# Side-chain swaps in an antibody Fv against a KTSC domain-containing protein

The target is a KTSC domain-containing protein from Alphaproteobacteria.

Target sequence: MEARIDTKEKWRNTMDRYPVTSSNLAEVGYDPELETLEVQFKSGGVYQYFNVTAVMYERLMSADSLGRYFNKEIKGHYPEAKL

Starting Fv, with heavy chain (HC) and light chain (LC) each numbered sequentially: VH: QVQLVQSGAEVKKPGSSVKVSCKASGYTFTDNSIHWVRQAPGQGLEWIGYIEPEEGFIEYNQKFKDKATITADESTNTAYMELSSLRSEDTAVYYCARNEDGRLYWGQGTLVTVSS VL: DIQMTQSPSTLSASVGDRVTITCSASSSAFFLHWYQQKPGKAPKLLIYTGDEVDSGVPARFSGSGSGTEFTLTISSLQPDDFATYYCHQFYNRKMTFGQGTKVEVK

Predicted structure:
Amino acid sequence: MEARIDTKEKWRNTMDRYPVTSSNLAEVGYDPELETLEVQFKSGGVYQYFNVTAVMYERLMSADSLGRYFNKEIKGHYPEAKL
Amino acid sequence: QVQLVQSGAEVKKPGSSVKVSCKASGYTFTDNSIHWVRQAPGQGLEWIGYIEPEEGFIEYNQKFKDKATITADESTNTAYMELSSLRSEDTAVYYCARNEDGRLYWGQGTLVTVSS
Amino acid sequence: DIQMTQSPSTLSASVGDRVTITCSASSSAFFLHWYQQKPGKAPKLLIYTGDEVDSGVPARFSGSGSGTEFTLTISSLQPDDFATYYCHQFYNRKMTFGQGTKVEVK
Repeated sequence: MEARIDTKEKWRNTMDRYPVTSSNLAEVGYDPELETLEVQFKSGGVYQYFNVTAVMYERLMSADSLGRYFNKEIKGHYPEAKL
Repeated sequence: QVQLVQSGAEVKKPGSSVKVSCKASGYTFTDNSIHWVRQAPGQGLEWIGYIEPEEGFIEYNQKFKDKATITADESTNTAYMELSSLRSEDTAVYYCARNEDGRLYWGQGTLVTVSS
Repeated sequence: DIQMTQSPSTLSASVGDRVTITCSASSSAFFLHWYQQKPGKAPKLLIYTGDEVDSGVPARFSGSGSGTEFTLTISSLQPDDFATYYCHQFYNRKMTFGQGTKVEVK
């Protein structure tokens, strides 16, 4: 058991991610129960963003540019953890 | 005023090609993707593909991958779609549309008629 | 890929009728848009994100729904409303249209 496991063990579960077309984002996954967005960047890093509502996730996926929307509306606006 | 103006109607013979233009004005051309949609006579709307000029992405509906070639010229704020190896079933009105976060704002359409 | 099926395909109605058109998606679709198209004209945006009315659209048009089921309602049909209506989804840079619903004079 990892030392940083918390009471929301679902945050540590493997989340399915799917490829997206973006200059910055490689893959995106979303867990509506945990309200958690998971992003693999083309640079290689994987991050989770917490308290991201389903509406916000759908706005990201419906944006003309996922990278621009992510940088403007999500990055720096939600608690995050690097995996 | 945001506006998409398409080239005029074309009559083509089977086996030829056609290049439809879509000139954008009233906004920064690289801010939005341009999508292409066709409508055969009496039929519904069918997505062909898009070009996103800032990032340089081009993607096609699989059905049109070997039929359509989408390009853009940023110096003239114009998107293009070329259709190759035309057949009679390619007869349709072809629209370009500016995509504003899923909302489409359409050009006037270009009728391409393919007949002997 | 998400498939969207509109119902009905054709609807005969009279001026003053309440008209309801449905769009069913093969999987959950959070944002769905509605377009009106008249013969010889390009489609025109009516409703975006399921229920938001575009600028200049008459108040008789409304949208509702979520998940896999969405509706477009015309509360009192006017002569200008005889047209074909399309639902539309844009997701991860790809788009899908319903097959259309033609609203015609009864």

Every structure and binding effect here is a model's prediction, and none is an experimental finding.

## The heavy chain and the target's loops

Modeling suggests that, upon the swap HC S33P, the binder loses much of its affinity for the target. In the starting design, our template for now, this CDR-H1 serine hydrogen-bonds to the target's D64 through both side chain and backbone. Proline has neither a hydroxyl nor a backbone NH to offer, which may explain the loss, although the variant cannot be placed reliably enough for us to check.

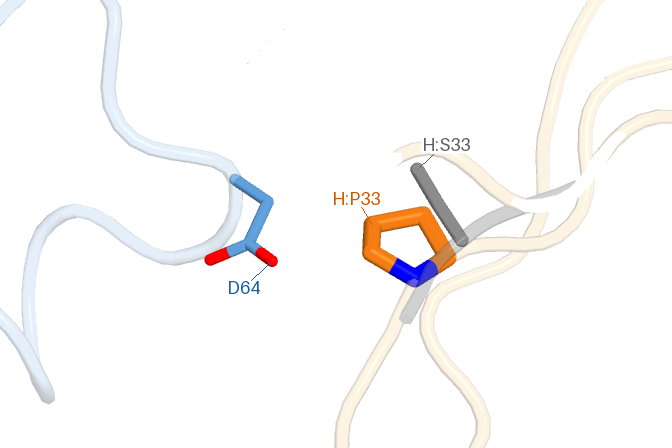
HC S33P beside target D64, with the old side chain in gray, the new one in orange and the target's residues in blue. Throughout, dashed lines are the polar contacts of just the one model drawn; a bond that most other predictions lack is treated as absent in the text.

HC E59H, when placed in the template, shifts predicted binding unfavorably. The CDR-H2 glutamate rests against target T21 and hydrogen-bonds to it, whereas the histidine finds no lasting partner. The whole pose moves: HC Y50 picks up D64, but hydrogen bonds from HC D31, S33 and E55 are lost. The glutamate seems to help hold the binder in register.

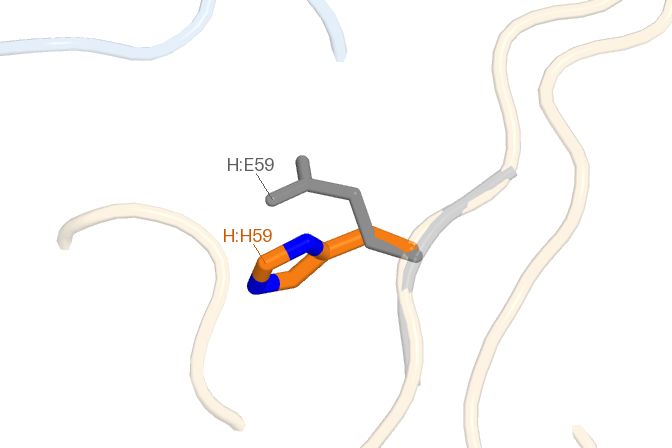
HC E59H, with the old binder laid onto the new pose and no target residue near enough to draw.

## The helix around E58 and its neighboring loops

LC F31N yields a binder that is predicted to grip the target less firmly than the template does. The CDR-L1 phenylalanine lies against V55, E58 and R59 on a target helix. Even charged residues have greasy stems, and a small polar amide probably covers them poorly. That remains an inference, since this variant's pose is uncertain.

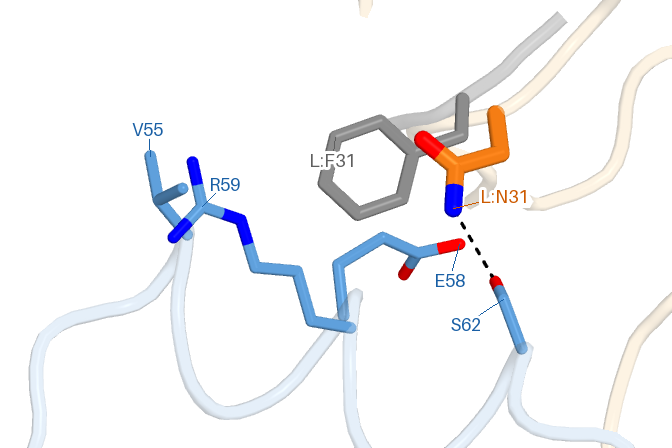
LC F31N, with target V55, E58, R59 and S62.

Grafting LC N92Y onto the template greatly loosens its modeled grip. The asparagine, in CDR-L3, sits against target V20 and makes a backbone-to-backbone hydrogen bond with M61. Such a bond needs the two chains close together, and a tyrosine ring may be too large to allow that. No trustworthy pose emerges.

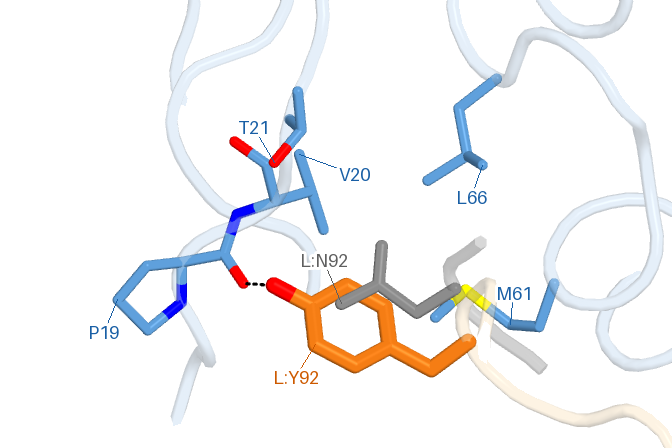
LC N92Y, with target P19, V20, T21, M61 and L66.

With HC S33D, modeling points to a large loss of affinity. Here we exchange the serine that hydrogen-bonds to target D64 for another aspartate. The model settles on no convincing arrangement, but repulsion between neighboring carboxylates is a natural suspect.

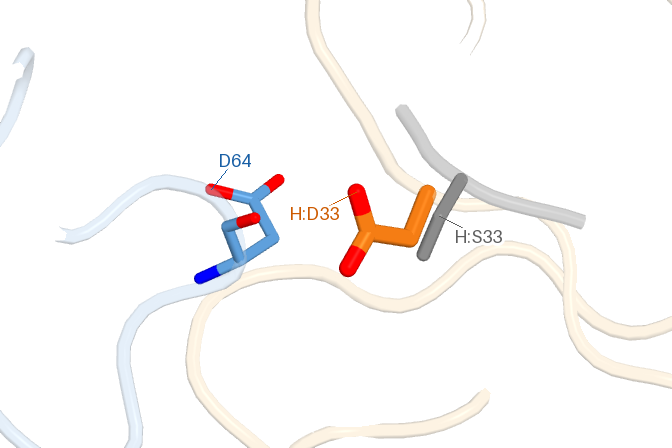
HC S33D, with target D64.

Placed in the template, LC F31V leaves predicted binding about where it was. Valine keeps the contact with target E58 and gives up those with V55 and R59. Set this beside the asparagine result, and the position appears to need nonpolar character more than it needs a ring. We keep the phenylalanine.

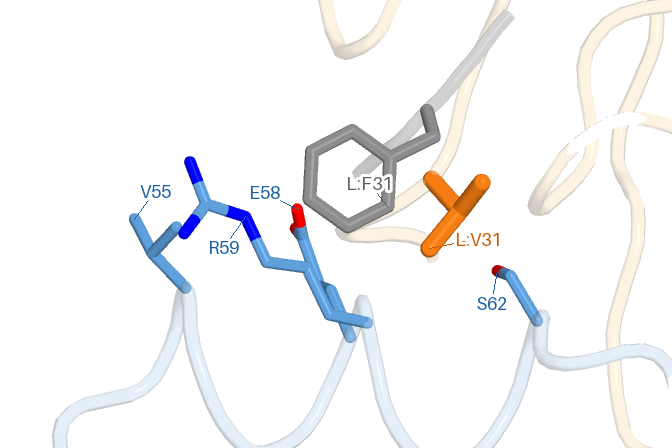
LC F31V, with target V55, E58, R59 and S62.

LC Y91W gives us a binder expected to hold the target more firmly. The CDR-L3 tyrosine lies against target M61, while tryptophan reaches Y57 and E58 as well. Its broader ring system plausibly covers more of the helix face. Elsewhere, HC D101 comes to rest on A63. This variant becomes the template.

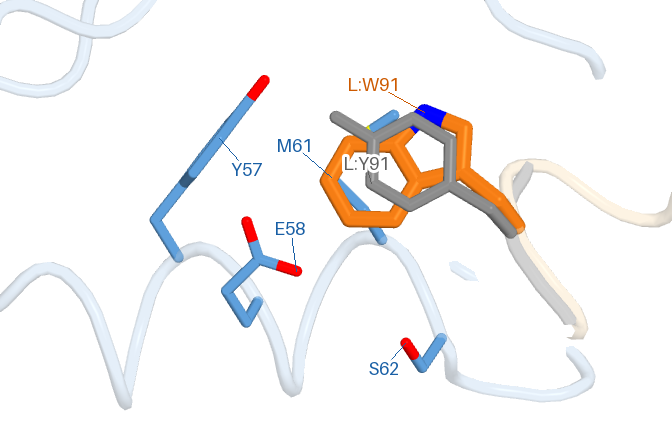
LC Y91W, with target Y57, E58, M61 and S62.

## Around D64, R68 and the edge of CDR-L1

Grafting HC N32H onto the template improves its predicted grip. The CDR-H1 asparagine only grazes target D64, but histidine presses against it and forms a hydrogen bond, as a ring with an NH donor is well equipped to do. HC N99 and G102 also gain hydrogen bonds to the backbone of S62, while HC D101 lets go of A63 and D64, and LC F30 of E58. The benefit may therefore come partly from the rearrangement. We carry the histidine forward.

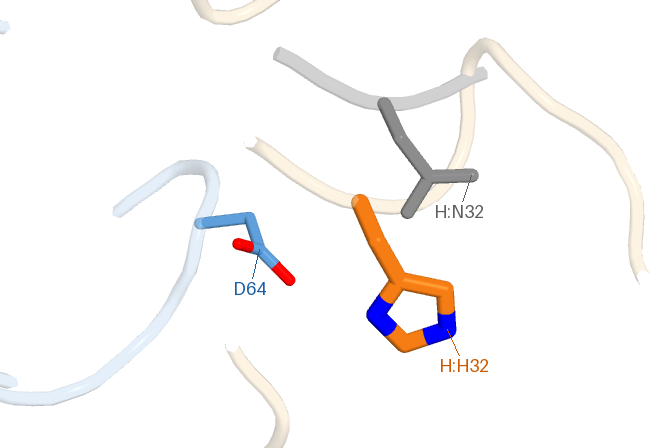
HC N32H, with target D64.

Modeling suggests that, upon LC A29I, the binder retains about the same affinity. Neither alanine nor isoleucine at this CDR-L1 position stays in touch with the target, so the added bulk has nothing to cover. HC N99 loses its packing against D64 at no evident cost. The template keeps its alanine.

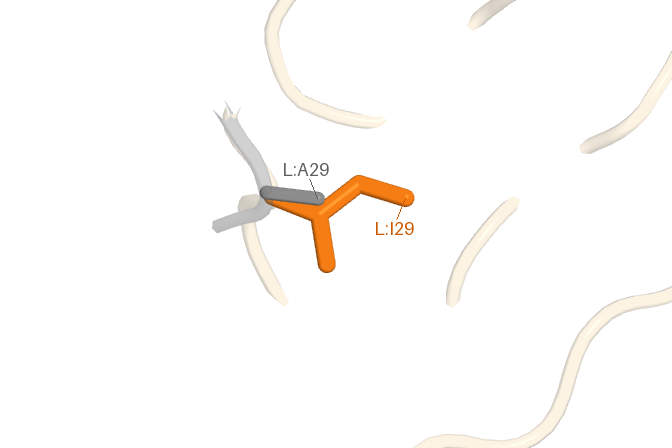
LC A29I, with no target residue close enough to be drawn.

HC E52D, N99H and G102F, placed together in the template, shift predicted binding favorably. In CDR-H2, HC 52 trades packing on target D64 for a salt bridge with R68, though its charge lies close to that of D64. In CDR-H3, HC 99 gives up hydrogen bonds to S62 and D64 and now merely brushes that region. HC 102 exchanges a backbone hydrogen bond with S62 for a phenyl ring against R59.

Meanwhile, LC F90 gains contact with D64 and LC W91 settles against Y57 and E58, but HC H32 loses its bond to D64. The new packing and salt bridge may outweigh the lost hydrogen bonds, though we cannot credit any single swap. All three enter the template.

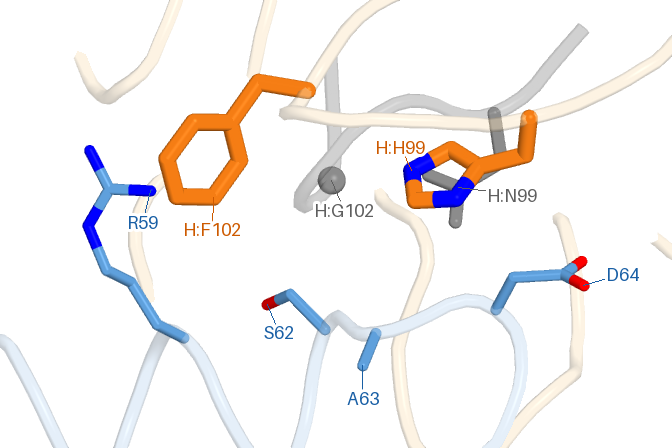
HC N99H and G102F, with target R59, S62, A63 and D64.

Combining HC F29I, HC E54D and LC F31L yields a binder predicted to grip about as firmly as the template. HC 29, in CDR-H1, has no stable target contact in either form. HC 54, in CDR-H2, keeps its salt bridge to target R68 but stops packing against it. Leucine at LC 31 lies on E58 as phenylalanine does, consistent with a general preference for nonpolar residues there. HC E55 gains a hydrogen bond to S65, and HC D31 loses one to R68. None of these swaps is kept.

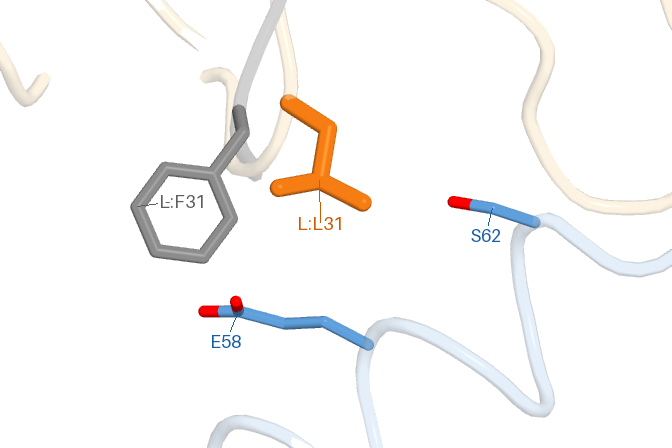
LC F31L, with target E58 and S62.

Grafting HC E54D alone onto the template leaves its modeled grip essentially unchanged. Again the shorter acid preserves the salt bridge with target R68 and sheds the packing. Charge seems to matter more than length here, perhaps because arginine is flexible enough to meet either partner. The glutamate stays.

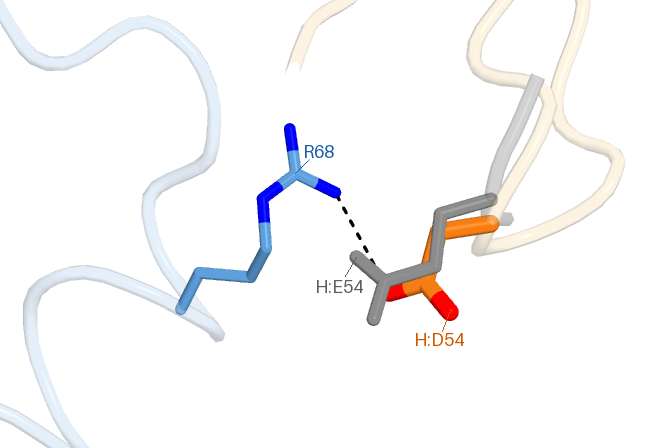
HC E54D, with target R68.

## The T21 loop and the contacts around it

With HC D52H, HC F57T and LC N92V together, modeling suggests a steep fall in affinity. These swaps remove an acid paired with target R68, a CDR-H2 ring lying on T21, and an asparagine that by now packs against V20 and M61 and hydrogen-bonds to the backbones of T21 and M61. Any of those losses could matter. With simultaneous changes and no dependable pose, we cannot divide the blame.

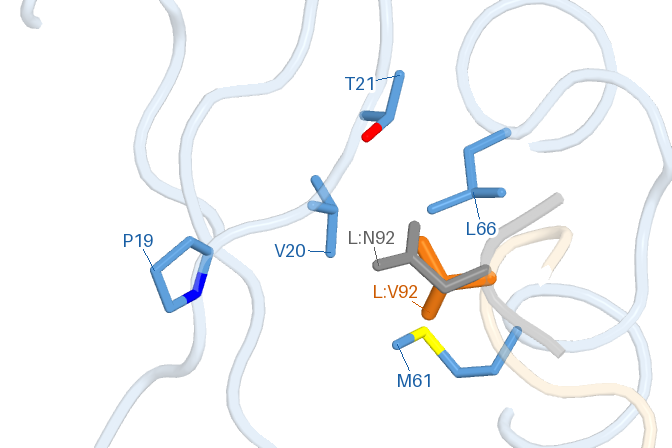
LC N92V, with target P19, V20, T21, M61 and L66.

LC R93N, when placed in the template, moves predicted binding in an unfavorable direction. This CDR-L3 arginine stretches across target T21, S65 and L66 and hydrogen-bonds to the backbone of D64. Asparagine reaches only T21, where it packs and bonds to the backbone. HC S33 and E55 also lose hydrogen bonds, to D64 and S23 respectively. Arginine's reach is apparently worth having, even with the positive charge of R68 nearby.

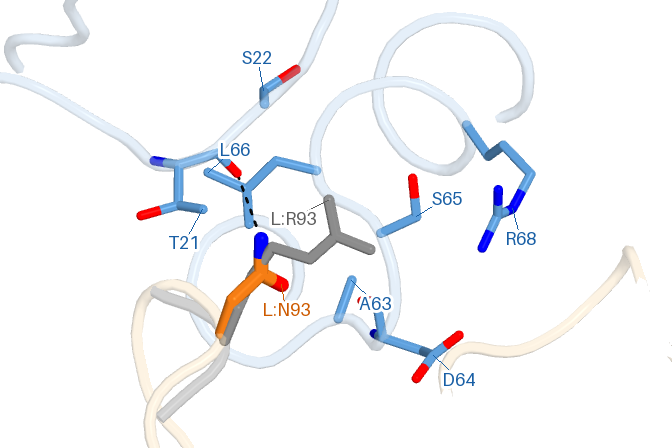
LC R93N, with target T21, S22, A63, D64, S65, L66 and R68.

LC A29I, tried in the current template, yields a binder expected to grip just about as firmly. Its neighbor LC F30 gains a contact with target V55, but position 29 itself still has no steady partner with either side chain. We leave it as alanine.

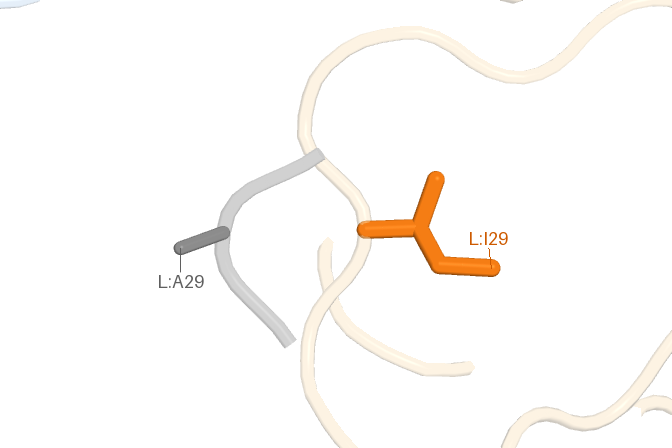
LC A29I, with the old binder laid onto the new pose and no target residue within drawing range.

Grafting LC N92I onto the template loosens its predicted grip. Isoleucine preserves the packing on target V20 and M61, and the backbone bond with M61. It cannot replace the amide's hydrogen bond to the backbone of T21, and next door LC W91 loses contact with Y57. Together with the tyrosine result, this suggests a site that suits a compact polar side chain.

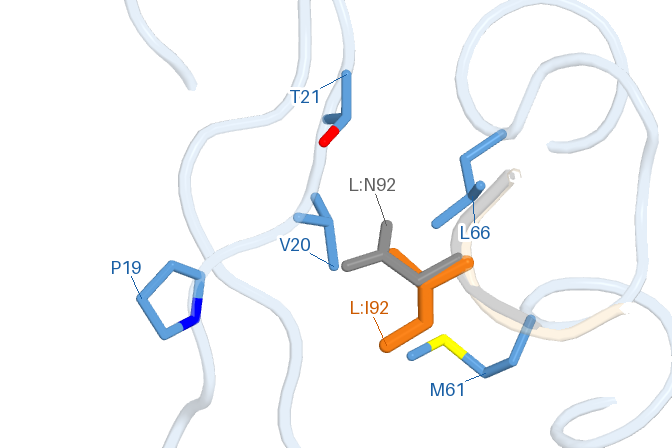
LC N92I, with target P19, V20, T21, M61 and L66.

Modeling suggests that, upon HC F57L, the binder gains affinity. Phenylalanine rests on target T21, whereas leucine lies further along the loop, against S22 and S23. Nearby, HC E55 gains a hydrogen bond to S65 and a salt bridge with R68. The smaller nonpolar side chain may let CDR-H2 seat itself better. The leucine joins the template.

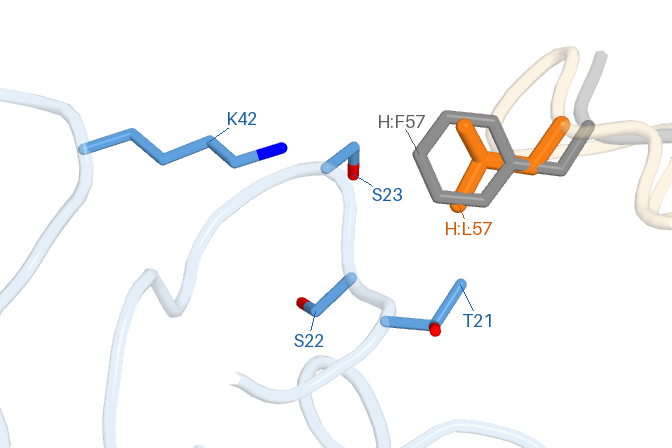
HC F57L, with target T21, S22, S23 and K42.

HC S33D, placed in this template, shifts predicted binding sharply for the worse. This time we have a pose to inspect: the serine's backbone hydrogen bond to target D64 is gone, and the new carboxylate sits close to that of D64. HC E55 also loses packing and a backbone hydrogen bond at S23. Fresh contacts from HC H32 to D64, and from HC Y50 and E59 to T21, do not compensate. Repulsion again looks likely, and the serine stays.

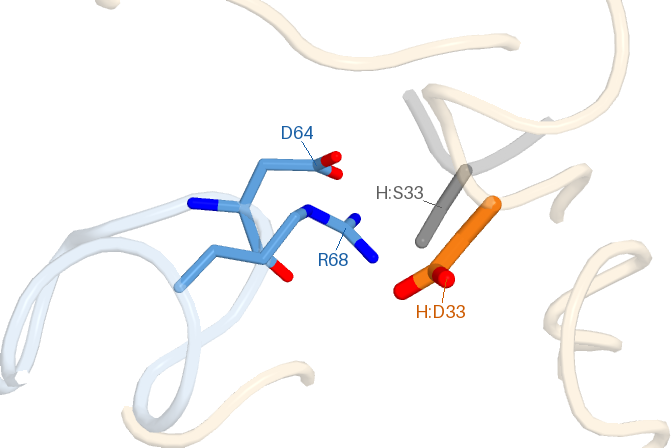
HC S33D, with target D64 and R68.

## What the target wants across the interface

The best design carries HC N32H, E52D, F57L, N99H and G102F, along with LC Y91W. It is predicted to bind far better than the starting Fv, and its interface is modeled with confidence.

Final sequence: VH: QVQLVQSGAEVKKPGSSVKVSCKASGYTFTDHSIHWVRQAPGQGLEWIGYIDPEEGLIEYNQKFKDKATITADESTNTAYMELSSLRSEDTAVYYCARHEDFRLYWGQGTLVTVSS VL: DIQMTQSPSTLSASVGDRVTITCSASSSAFFLHWYQQKPGKAPKLLIYTGDEVDSGVPARFSGSGSGTEFTLTISSLQPDDFATYYCHQFWNRKMTFGQGTKVEVK

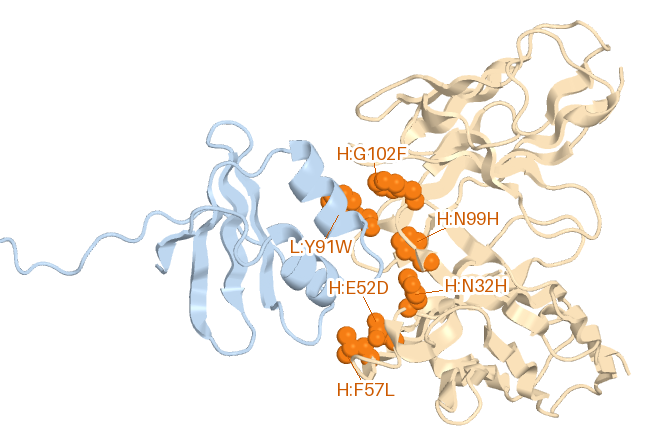
The whole final complex, with the target in pale blue, the binder in pale orange and the side chains that differ from the start as orange spheres.

Along the target helix from V55 to S62, the predictions favor nonpolar cover. Tryptophan at LC 91 spans Y57, E58 and M61. At LC 31, phenylalanine and valine do about equally well, and leucine is tolerated alongside other swaps. Phenylalanine at HC 102 covers R59, though its benefit is seen only as part of a group.

Around target D64 and R68, they favor carefully placed polar groups. Serine at HC 33 keeps a backbone hydrogen bond to D64. Histidine at HC 32 helps when introduced, although its bond to D64 does not persist. Acids at HC 52, 54 and 55 pair with R68, and either length serves at HC 54.

At the target loop from V20 to S23, they favor leucine at HC 57, glutamate at HC 59 and asparagine at LC 92, whose hydrogen bonds link this loop to M61. The long arginine at LC 93 then bridges from T21 to the stretch from D64 to L66.

Extra bulk at LC 29 brings no predicted gain. The predictions argue against asparagine at LC 31 or LC 93, histidine at HC 59, and bulky or purely nonpolar replacements at LC 92. They argue especially strongly against proline or aspartate at HC 33, where the binder meets D64.